Client: Which surface of the target does this nanobody cover?

Consultant: A patch of helix, strand and loop on molybdenum cofactor biosynthesis protein D from Deferribacter, mixing aromatic, acidic and basic side chains. Every structure and every effect on binding here is computed, with nothing measured.

Client: These are the sequences, numbered straight along each chain rather than by an antibody scheme.

Target: MIKVKAFADLTKYISKDGKFETFFDNQGKSVRVKDIVDFYNIPLNDIKIILVNGKDASLETEVNDNDTVTFFSPVGGG

Starting nanobody: QVQLVESGGGLVQAGDSLRLSCAASGRTSSLSGMAWFRQAPGKEREFVAAISFSLGLTYYADSVRGRFTISKDNAKNTVNLRMNSLKSEDTAIYYCAATDGFRRGGPYPEESYDYWGQGTQVTVSS

Folding the sequences together gives this model.
Amino acid sequence: MIKVKAFADLTKYISKDGKFETFFDNQGKSVRVKDIVDFYNIPLNDIKIILVNGKDASLETEVNDNDTVTFFSPVGGG
Amino acid sequence: QVQLVESGGGLVQAGDSLRLSCAASGRTSSLSGMAWFRQAPGKEREFVAAISFSLGLTYYADSVRGRFTISKDNAKNTVNLRMNSLKSEDTAIYYCAATDGFRRGGPYPEESYDYWGQGTQVTVSS
């Protein structure tokens, strides 16, 4: 399982009940961040920051079983 | 504007095999995956199997794992459910479902699916 976290306006893409995290069942396989984005159909323009295990990542970053991927939206204000 | 049509249901005996098909038509290019759910009399509708189109990953309820196989036809927006070693508890209306994205907690919840077929009856007699 890969833990997927999404904050602010992105939470709605991974959860209906307002939870900011879910588990992506990767069936024990390595995937790319892009594959997770495509699975949930998260609009790319809504993603500002991607972290994998707390480190800066990109759409091409490999994500392994038991990793955590976090998505942050472009926060207003600034 | 996706229409789903199930086929292949029927009456079979315990231990038999049956193959369900679901054809998707309309604006299908945006679909991210498809699934089968079932509803037995007096029970809530439950997840059976799902397939992610982009990843090719397949998902199964524990009650059907090892007996049922979901697959997608490579050239078509058709998804099949091969059901082996059928049991009386598999008796249900089987619904095909499709989604533009597994946004509501992944492939398992009904809420992840935007489009639904009308269902096909599978009856397993002993």
């Amino acid at each position: 399982m890969i833990k997927v976290k999404a904050f602010a306006d992105l939470t709605k893409y991974i959860s209906k009940d307002g939870k900011f995290e879910t588990f992506f069942d990767n069936q024990g396989k390595s995937v790319r961040v892009k594959d997770i984005v495509d699975f949930y159909n998260i609009p790319l323009n809504d993603i500002k920051i991607i972290l994998v295990n707390g480190k800066d990542a990109s759409l091409e970053t490999e994500v392994n079983d038991n990793d955590t991927v976090t998505f942050f939206s472009p926060v207003g204000g600034g | 504007q996706v229409q789903l049509v199930e086929s292949g249901g029927g009456l079979v005996q315990a231990g038999d095999s049956l193959r369900l098909s679901c054809a998707a038509s309309g604006r299908t290019s945006s679909l991210s995956g498809m699934a089968w759910f079932r509803q037995a009399p007096g029970k809530e509708r439950e997840f059976v199997a799902a397939i992610s189109f982009s990843l090719g990953l397949t998902y199964y309820a524990d009650s059907v794992r090892g007996r049922f196989t979901i697959s997608k036809d490579n050239a078509k927006n058709t998804v099949n459910l091969r059901m082996n070693s059928l049991k009386s508890e598999d008796t249900a209306i089987y619904y095909c479902a499709a989604t533009d994205g597994f946004r509501r907690g992944g492939p398992y919840p009904e809420e992840s699916y935007d489009y639904w077929g009308q269902g096909t009856q599978v009856t397993v007699s002993s």

What does D100H/R104S do, in the binder's CDR3?

Consultant: Asp100 hydrogen-bonds through its backbone to target Asn41, and Arg104 lies against the like-charged target Lys16. Predicted binding is about the same, so the starting design remains the incumbent, the best so far. His100 keeps the bond, while Ser104 only grazes Ile14 and Lys16. Relief from repulsion may offset lost packing.

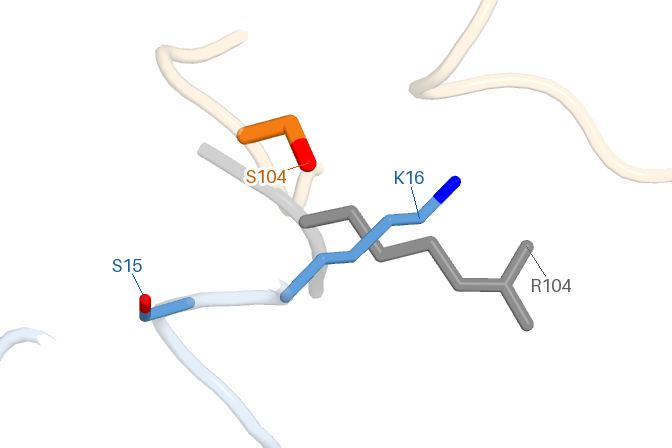
R104S near target Ser15 and Lys16, with the old side chain gray, the new one orange and the target blue. In every panel, a dashed line is a polar contact in that particular model; a bond that most other predictions lack is treated as absent in the text.

Client: What about G105R/Y108T?

Consultant: In CDR3, Gly105 makes a backbone-to-backbone hydrogen bond with target Ile14, and Tyr108 brushes Asp25. The design ranks worse and has no reliable placement. The loop may need glycine's flexibility, but either mutation could be responsible.

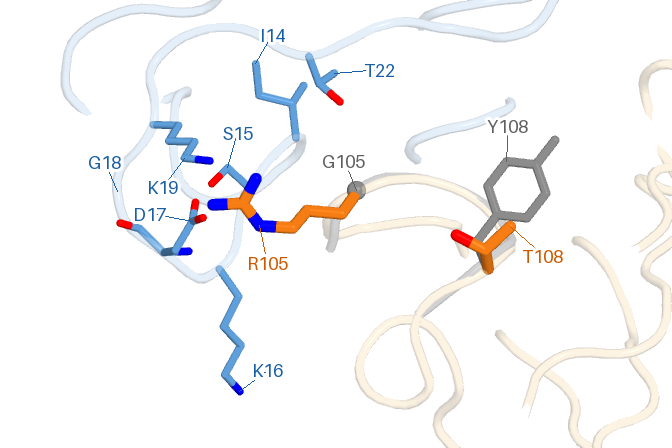
G105R/Y108T overlaid on the incumbent's pose, near target Ile14, Lys16 and Thr22.

Client: And D100T alone?

Consultant: Asp100 offers its backbone to target Asn41. The ranking hardly moves, and the incumbent stays. Thr100 makes the same bond, as expected of a contact that needs no particular side chain.

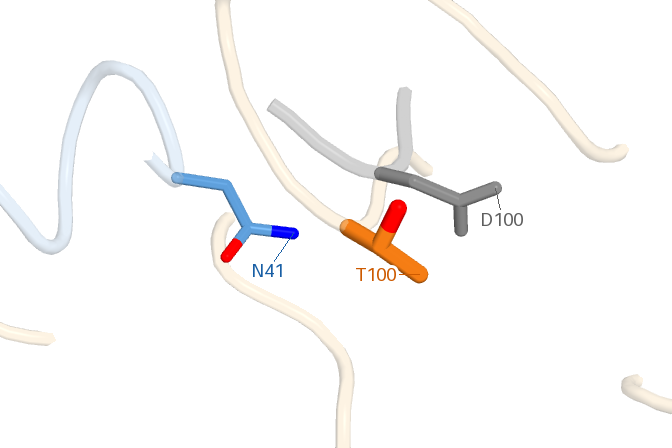
D100T beside target Asn41.

Client: How does F102M/G105L fare?

Consultant: Phe102 in CDR3 packs against target Phe39 and bonds to its backbone, while Gly105 bonds to Ile14. This one comes out behind in the prediction, with its position uncertain. Losing the ring or crowding the glycine site could each explain that.

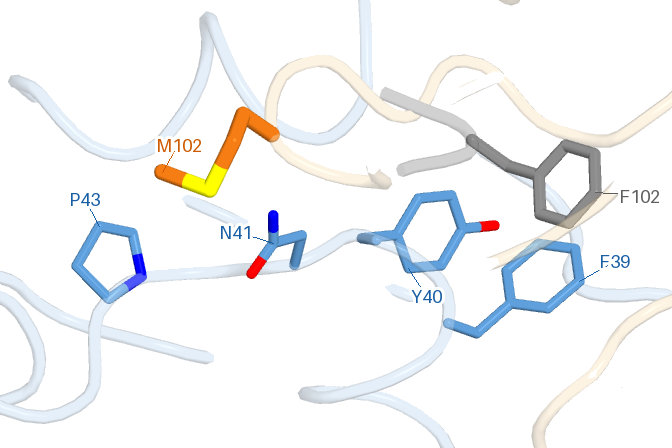
F102M overlaid on the incumbent's pose, near target Phe39, Tyr40 and Asn41.

Client: What about F102I by itself?

Consultant: It replaces the ring resting on target Phe39. Predicted binding is weaker, and no dependable pose emerges. Isoleucine is hydrophobic too, so the site probably needs phenylalanine's flat shape or aromatic character.

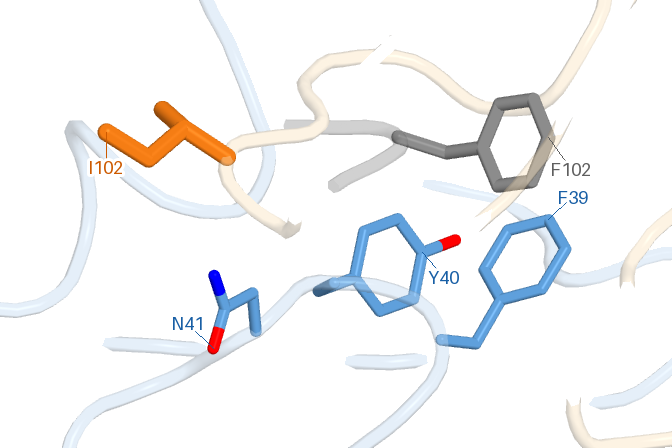
F102I overlaid on the incumbent's pose, near target Phe39, Tyr40 and Asn41.

Client: And D100S/F102I?

Consultant: Asp100 and Phe102 hold target Asn41 and Phe39, respectively. The calculation disfavors the pair and again cannot place the binder firmly. F102I does that alone, so we learn little about serine.

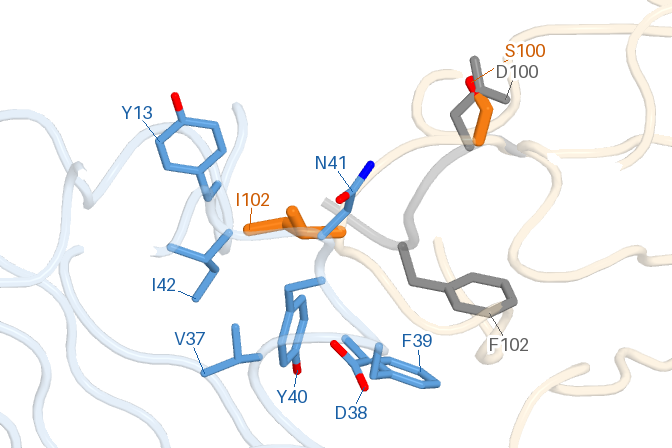
D100S/F102I overlaid on the incumbent's pose, near target Asp38, Phe39 and Asn41.

Client: What happens with R103V/P107Y?

Consultant: Arg103 in CDR3 packs against target Tyr13 and Asn41 and hydrogen-bonds to the backbones of Tyr40 and Asn41. Pro107 just skims Phe39. The design ranks worse, without a trustworthy pose. Valine cannot make arginine's side-chain bonds, though removing proline may also unsettle the loop.

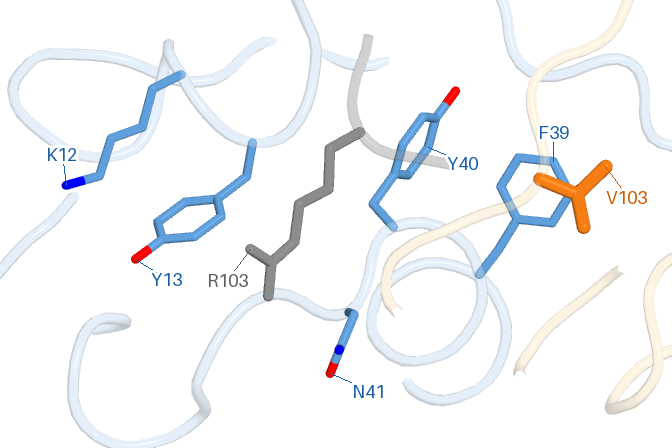
R103V overlaid on the incumbent's pose, near target Tyr13, Tyr40 and Asn41.

Client: What about S32R, in CDR1?

Consultant: Ser32 makes only glancing contact with target Asp38. Predicted binding is stronger, and this becomes the incumbent. Arg32 forms a salt bridge with Asp38, hydrogen-bonds to its backbone and to Asn41, and packs against both. Binder Ser54 also gains a bond to Asp38, while Arg103 loses its bond to Tyr40. Arginine's reach and charge seem to suit an acid that serine left largely unused.

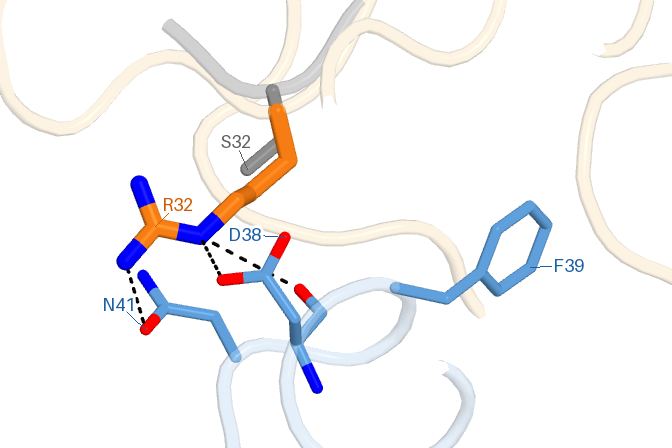
S32R near target Asp38, Phe39 and Asn41.

Client: And R32K/R103Y on that background?

Consultant: Arg32 engages target Asp38 and Asn41, and Arg103 now rests on Tyr13. The design comes out behind in the prediction. Lys32 retains the salt bridge but loses the other hydrogen bonds, while Tyr103 packs against Tyr13, Tyr40 and Asn41. Charge alone may be insufficient at 32, although the two effects cannot be separated.

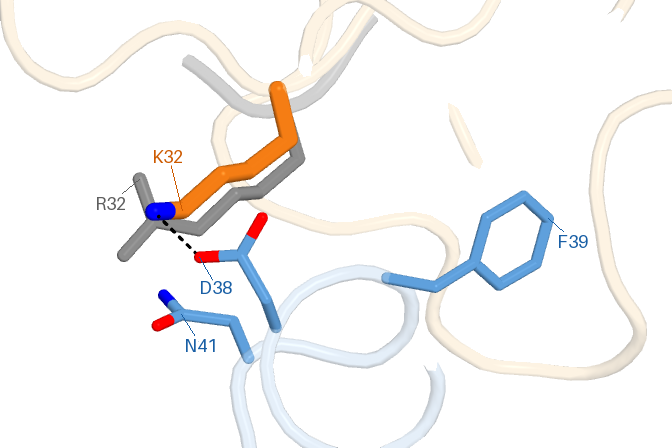
R32K near target Asp38, Phe39 and Asn41.

Client: What does T58S do?

Consultant: Thr58 in CDR2 lightly touches target Gln27. The prediction is essentially level, so threonine stays. Ser58 makes a backbone hydrogen bond to Gln27, apparently worth little.

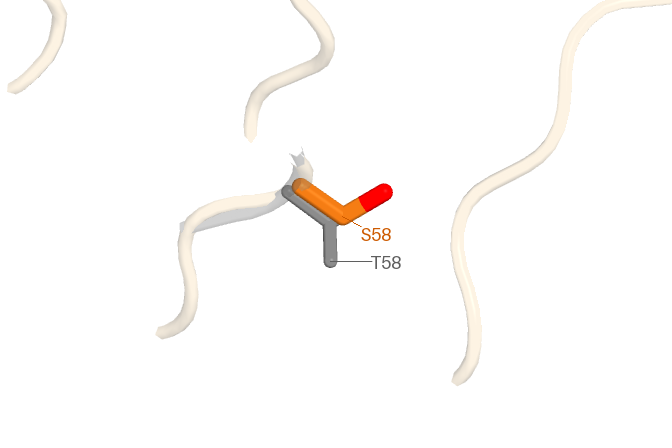
T58S, with no target residue near enough to be drawn.

Client: How about S52F/S54R, also in CDR2?

Consultant: Ser52 sits against target Phe39, and Ser54 packs on and hydrogen-bonds to Asp38. The design ranks far better and takes over as incumbent. Phe52 packs against Asp38 and Phe39. Arg54 forms salt bridges with Asp35 and Asp38, despite the like charge of Lys34 nearby, and binder Leu55 gains contact with Val31. Fuller packing and charge pairing plausibly both help, but neither mutation is tested alone.

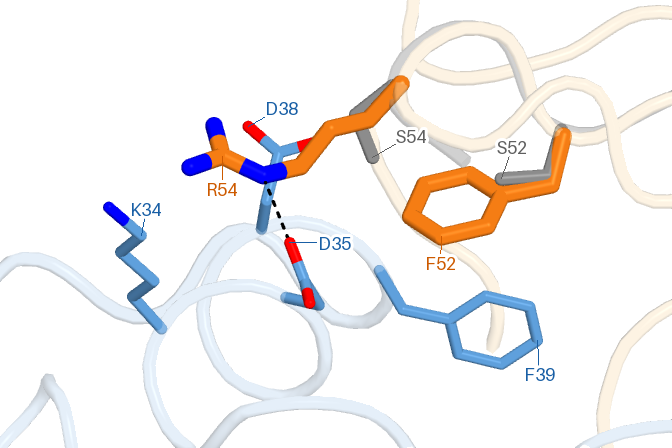
S52F/S54R near target Lys34, Asp35, Asp38 and Phe39.

Client: What about D100L/R104S?

Consultant: Asp100 still bonds to target Asn41, and Arg104 packs against Lys16. The calculation favors this design, making it the incumbent. Leu100 and Ser104 keep those same contacts, which leaves the gain unexplained. Removing a positive charge beside Lys16 might help, but R104S brought no gain alongside D100H, so leucine or the changed background may matter.

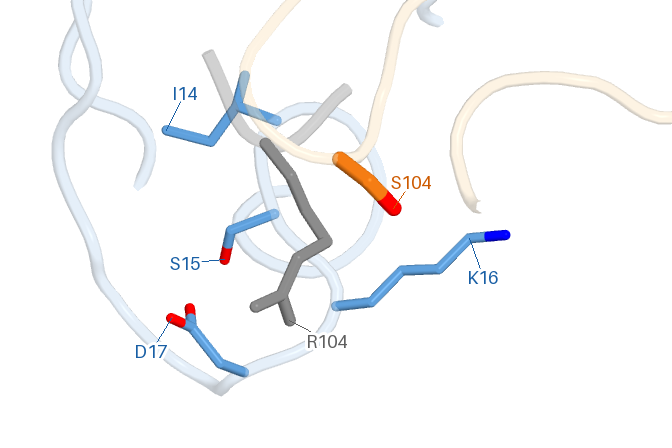
R104S near target Ile14, Ser15, Lys16 and Asp17.

Client: And R54K/L55S?

Consultant: Arg54 pairs with target Asp35 and Asp38, and Leu55 packs against Val31 and Asp35. Predicted binding is weaker. Lys54 touches both acids without forming salt bridges, and Ser55 makes no lasting contact. Binder Thr58 and Arg103 also lose backbone bonds to Gln27 and Ser15. Arginine's broad charged tip and leucine's nonpolar bulk may both be missed.

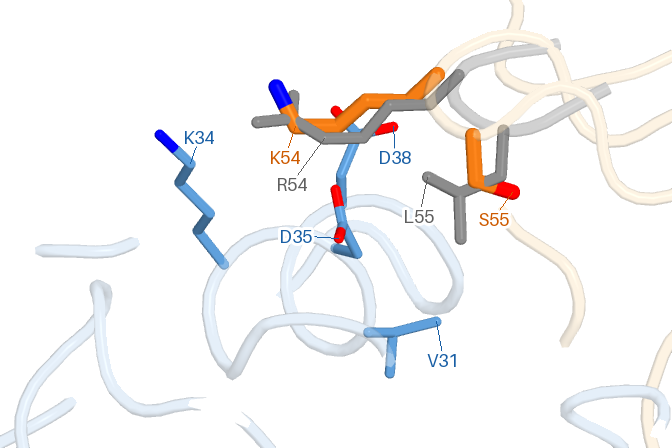
R54K/L55S near target Val31, Lys34, Asp35 and Asp38.

Client: What happens with R103Y/S104I?

Consultant: Here Arg103 packs against target Tyr13 and bonds to the backbones of Ser15, Tyr40 and Asn41, while Ser104 touches Lys16. The design comes out far behind in the prediction. Tyr103 only grazes Tyr13 and Tyr40, Ile104 still meets Lys16, and Thr58 loses its bond to Gln27. Losing arginine's hydrogen bonds is the likeliest cause, though isoleucine may contribute.

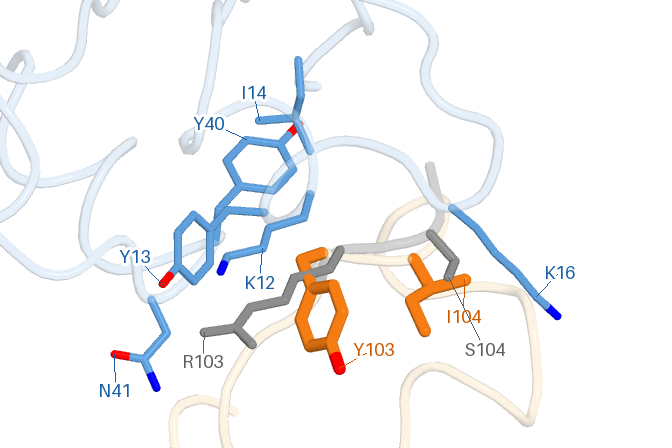
R103Y/S104I near target Tyr13, Lys16, Tyr40 and Asn41.

Client: And L57M?

Consultant: Leu57 in CDR2 lies against target Asn26 and Lys29. The design ranks about the same, and leucine stays. Met57 keeps only the Asn26 contact, suggesting some latitude among nonpolar side chains.

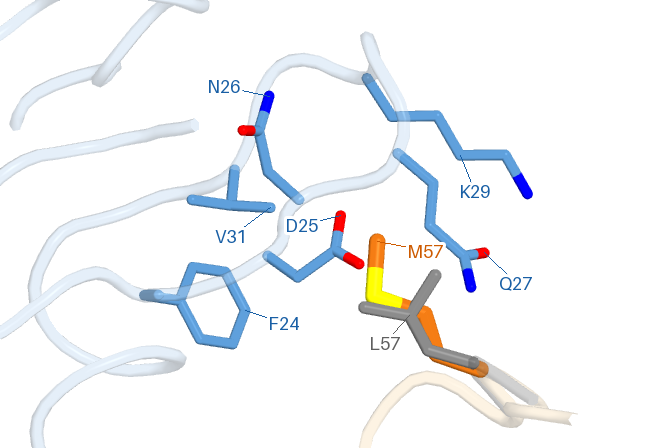
L57M near target Asn26, Gln27 and Lys29.

Client: What about R54Y/L57R?

Consultant: Arg54 bridges to target Asp35 and Asp38, and Leu57 touches Asn26 and Lys29. Predicted binding is far weaker, with no credible pose. Tyrosine cannot form those salt bridges, and Arg57 would bring positive charge toward Lys29; either could be costly.

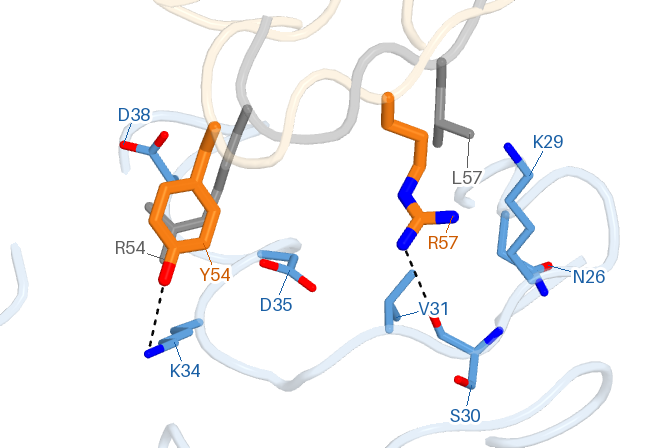
R54Y/L57R overlaid on the incumbent's pose, near target Lys29, Asp35 and Asp38.

Client: And E110A?

Consultant: Glu110 in CDR3 has no persistent contact with the target. The ranking is practically unchanged, so the incumbent stands. Ala110 makes none either, and Thr58 loses its bond to Gln27 at little apparent cost.

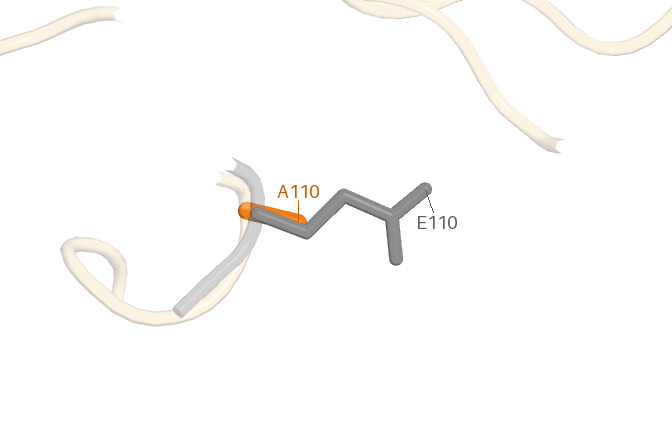
E110A, with no target residue near enough to be drawn.

Client: Which design is best overall?

Consultant: The one carrying S32R/S52F/S54R/D100L/R104S. It ranks far better than the start, and its interface is predicted with confidence.

Final nanobody: QVQLVESGGGLVQAGDSLRLSCAASGRTSSLRGMAWFRQAPGKEREFVAAIFFRLGLTYYADSVRGRFTISKDNAKNTVNLRMNSLKSEDTAIYYCAATLGFRSGGPYPEESYDYWGQGTQVTVSS

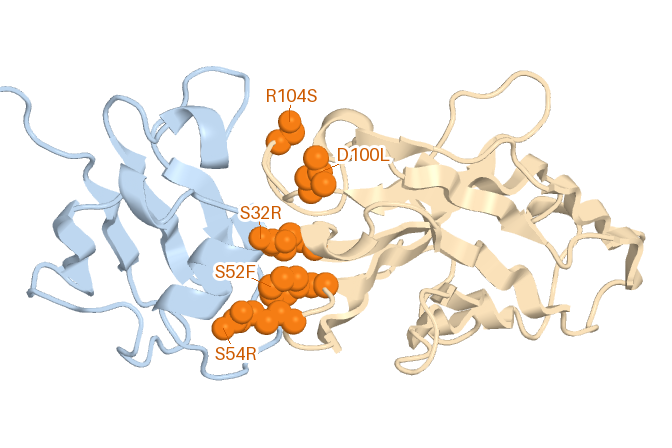
The final complex, with the target pale blue, the binder pale orange and the changed side chains as orange spheres.

Client: So what does this target want from a binder?

Consultant: The predictions favor arginines facing the acidic helix: binder Arg32 at Asp38 and Asn41, and Arg54 at Asp35 and Asp38. They favor aromatic rings against target Phe39, from Phe102 and probably Phe52. Arg103 appears to anchor CDR3 through bonds to the target's backbone, while nonpolar side chains at 55 and 57 cover Val31 and the neighboring loop, and Tyr59 holds Asp25. Position 100 bonds through its backbone and accepts varied side chains; leucine there with serine at 104 ranks best.

The calculation disfavors isoleucine at 102. It also disfavors designs that replace the arginines at 32, 54 or 103, even with lysine at 32 or 54, or that enlarge Gly105, shrink Leu55 or put arginine at 57. Those warnings are less certain, because each comes from paired mutations.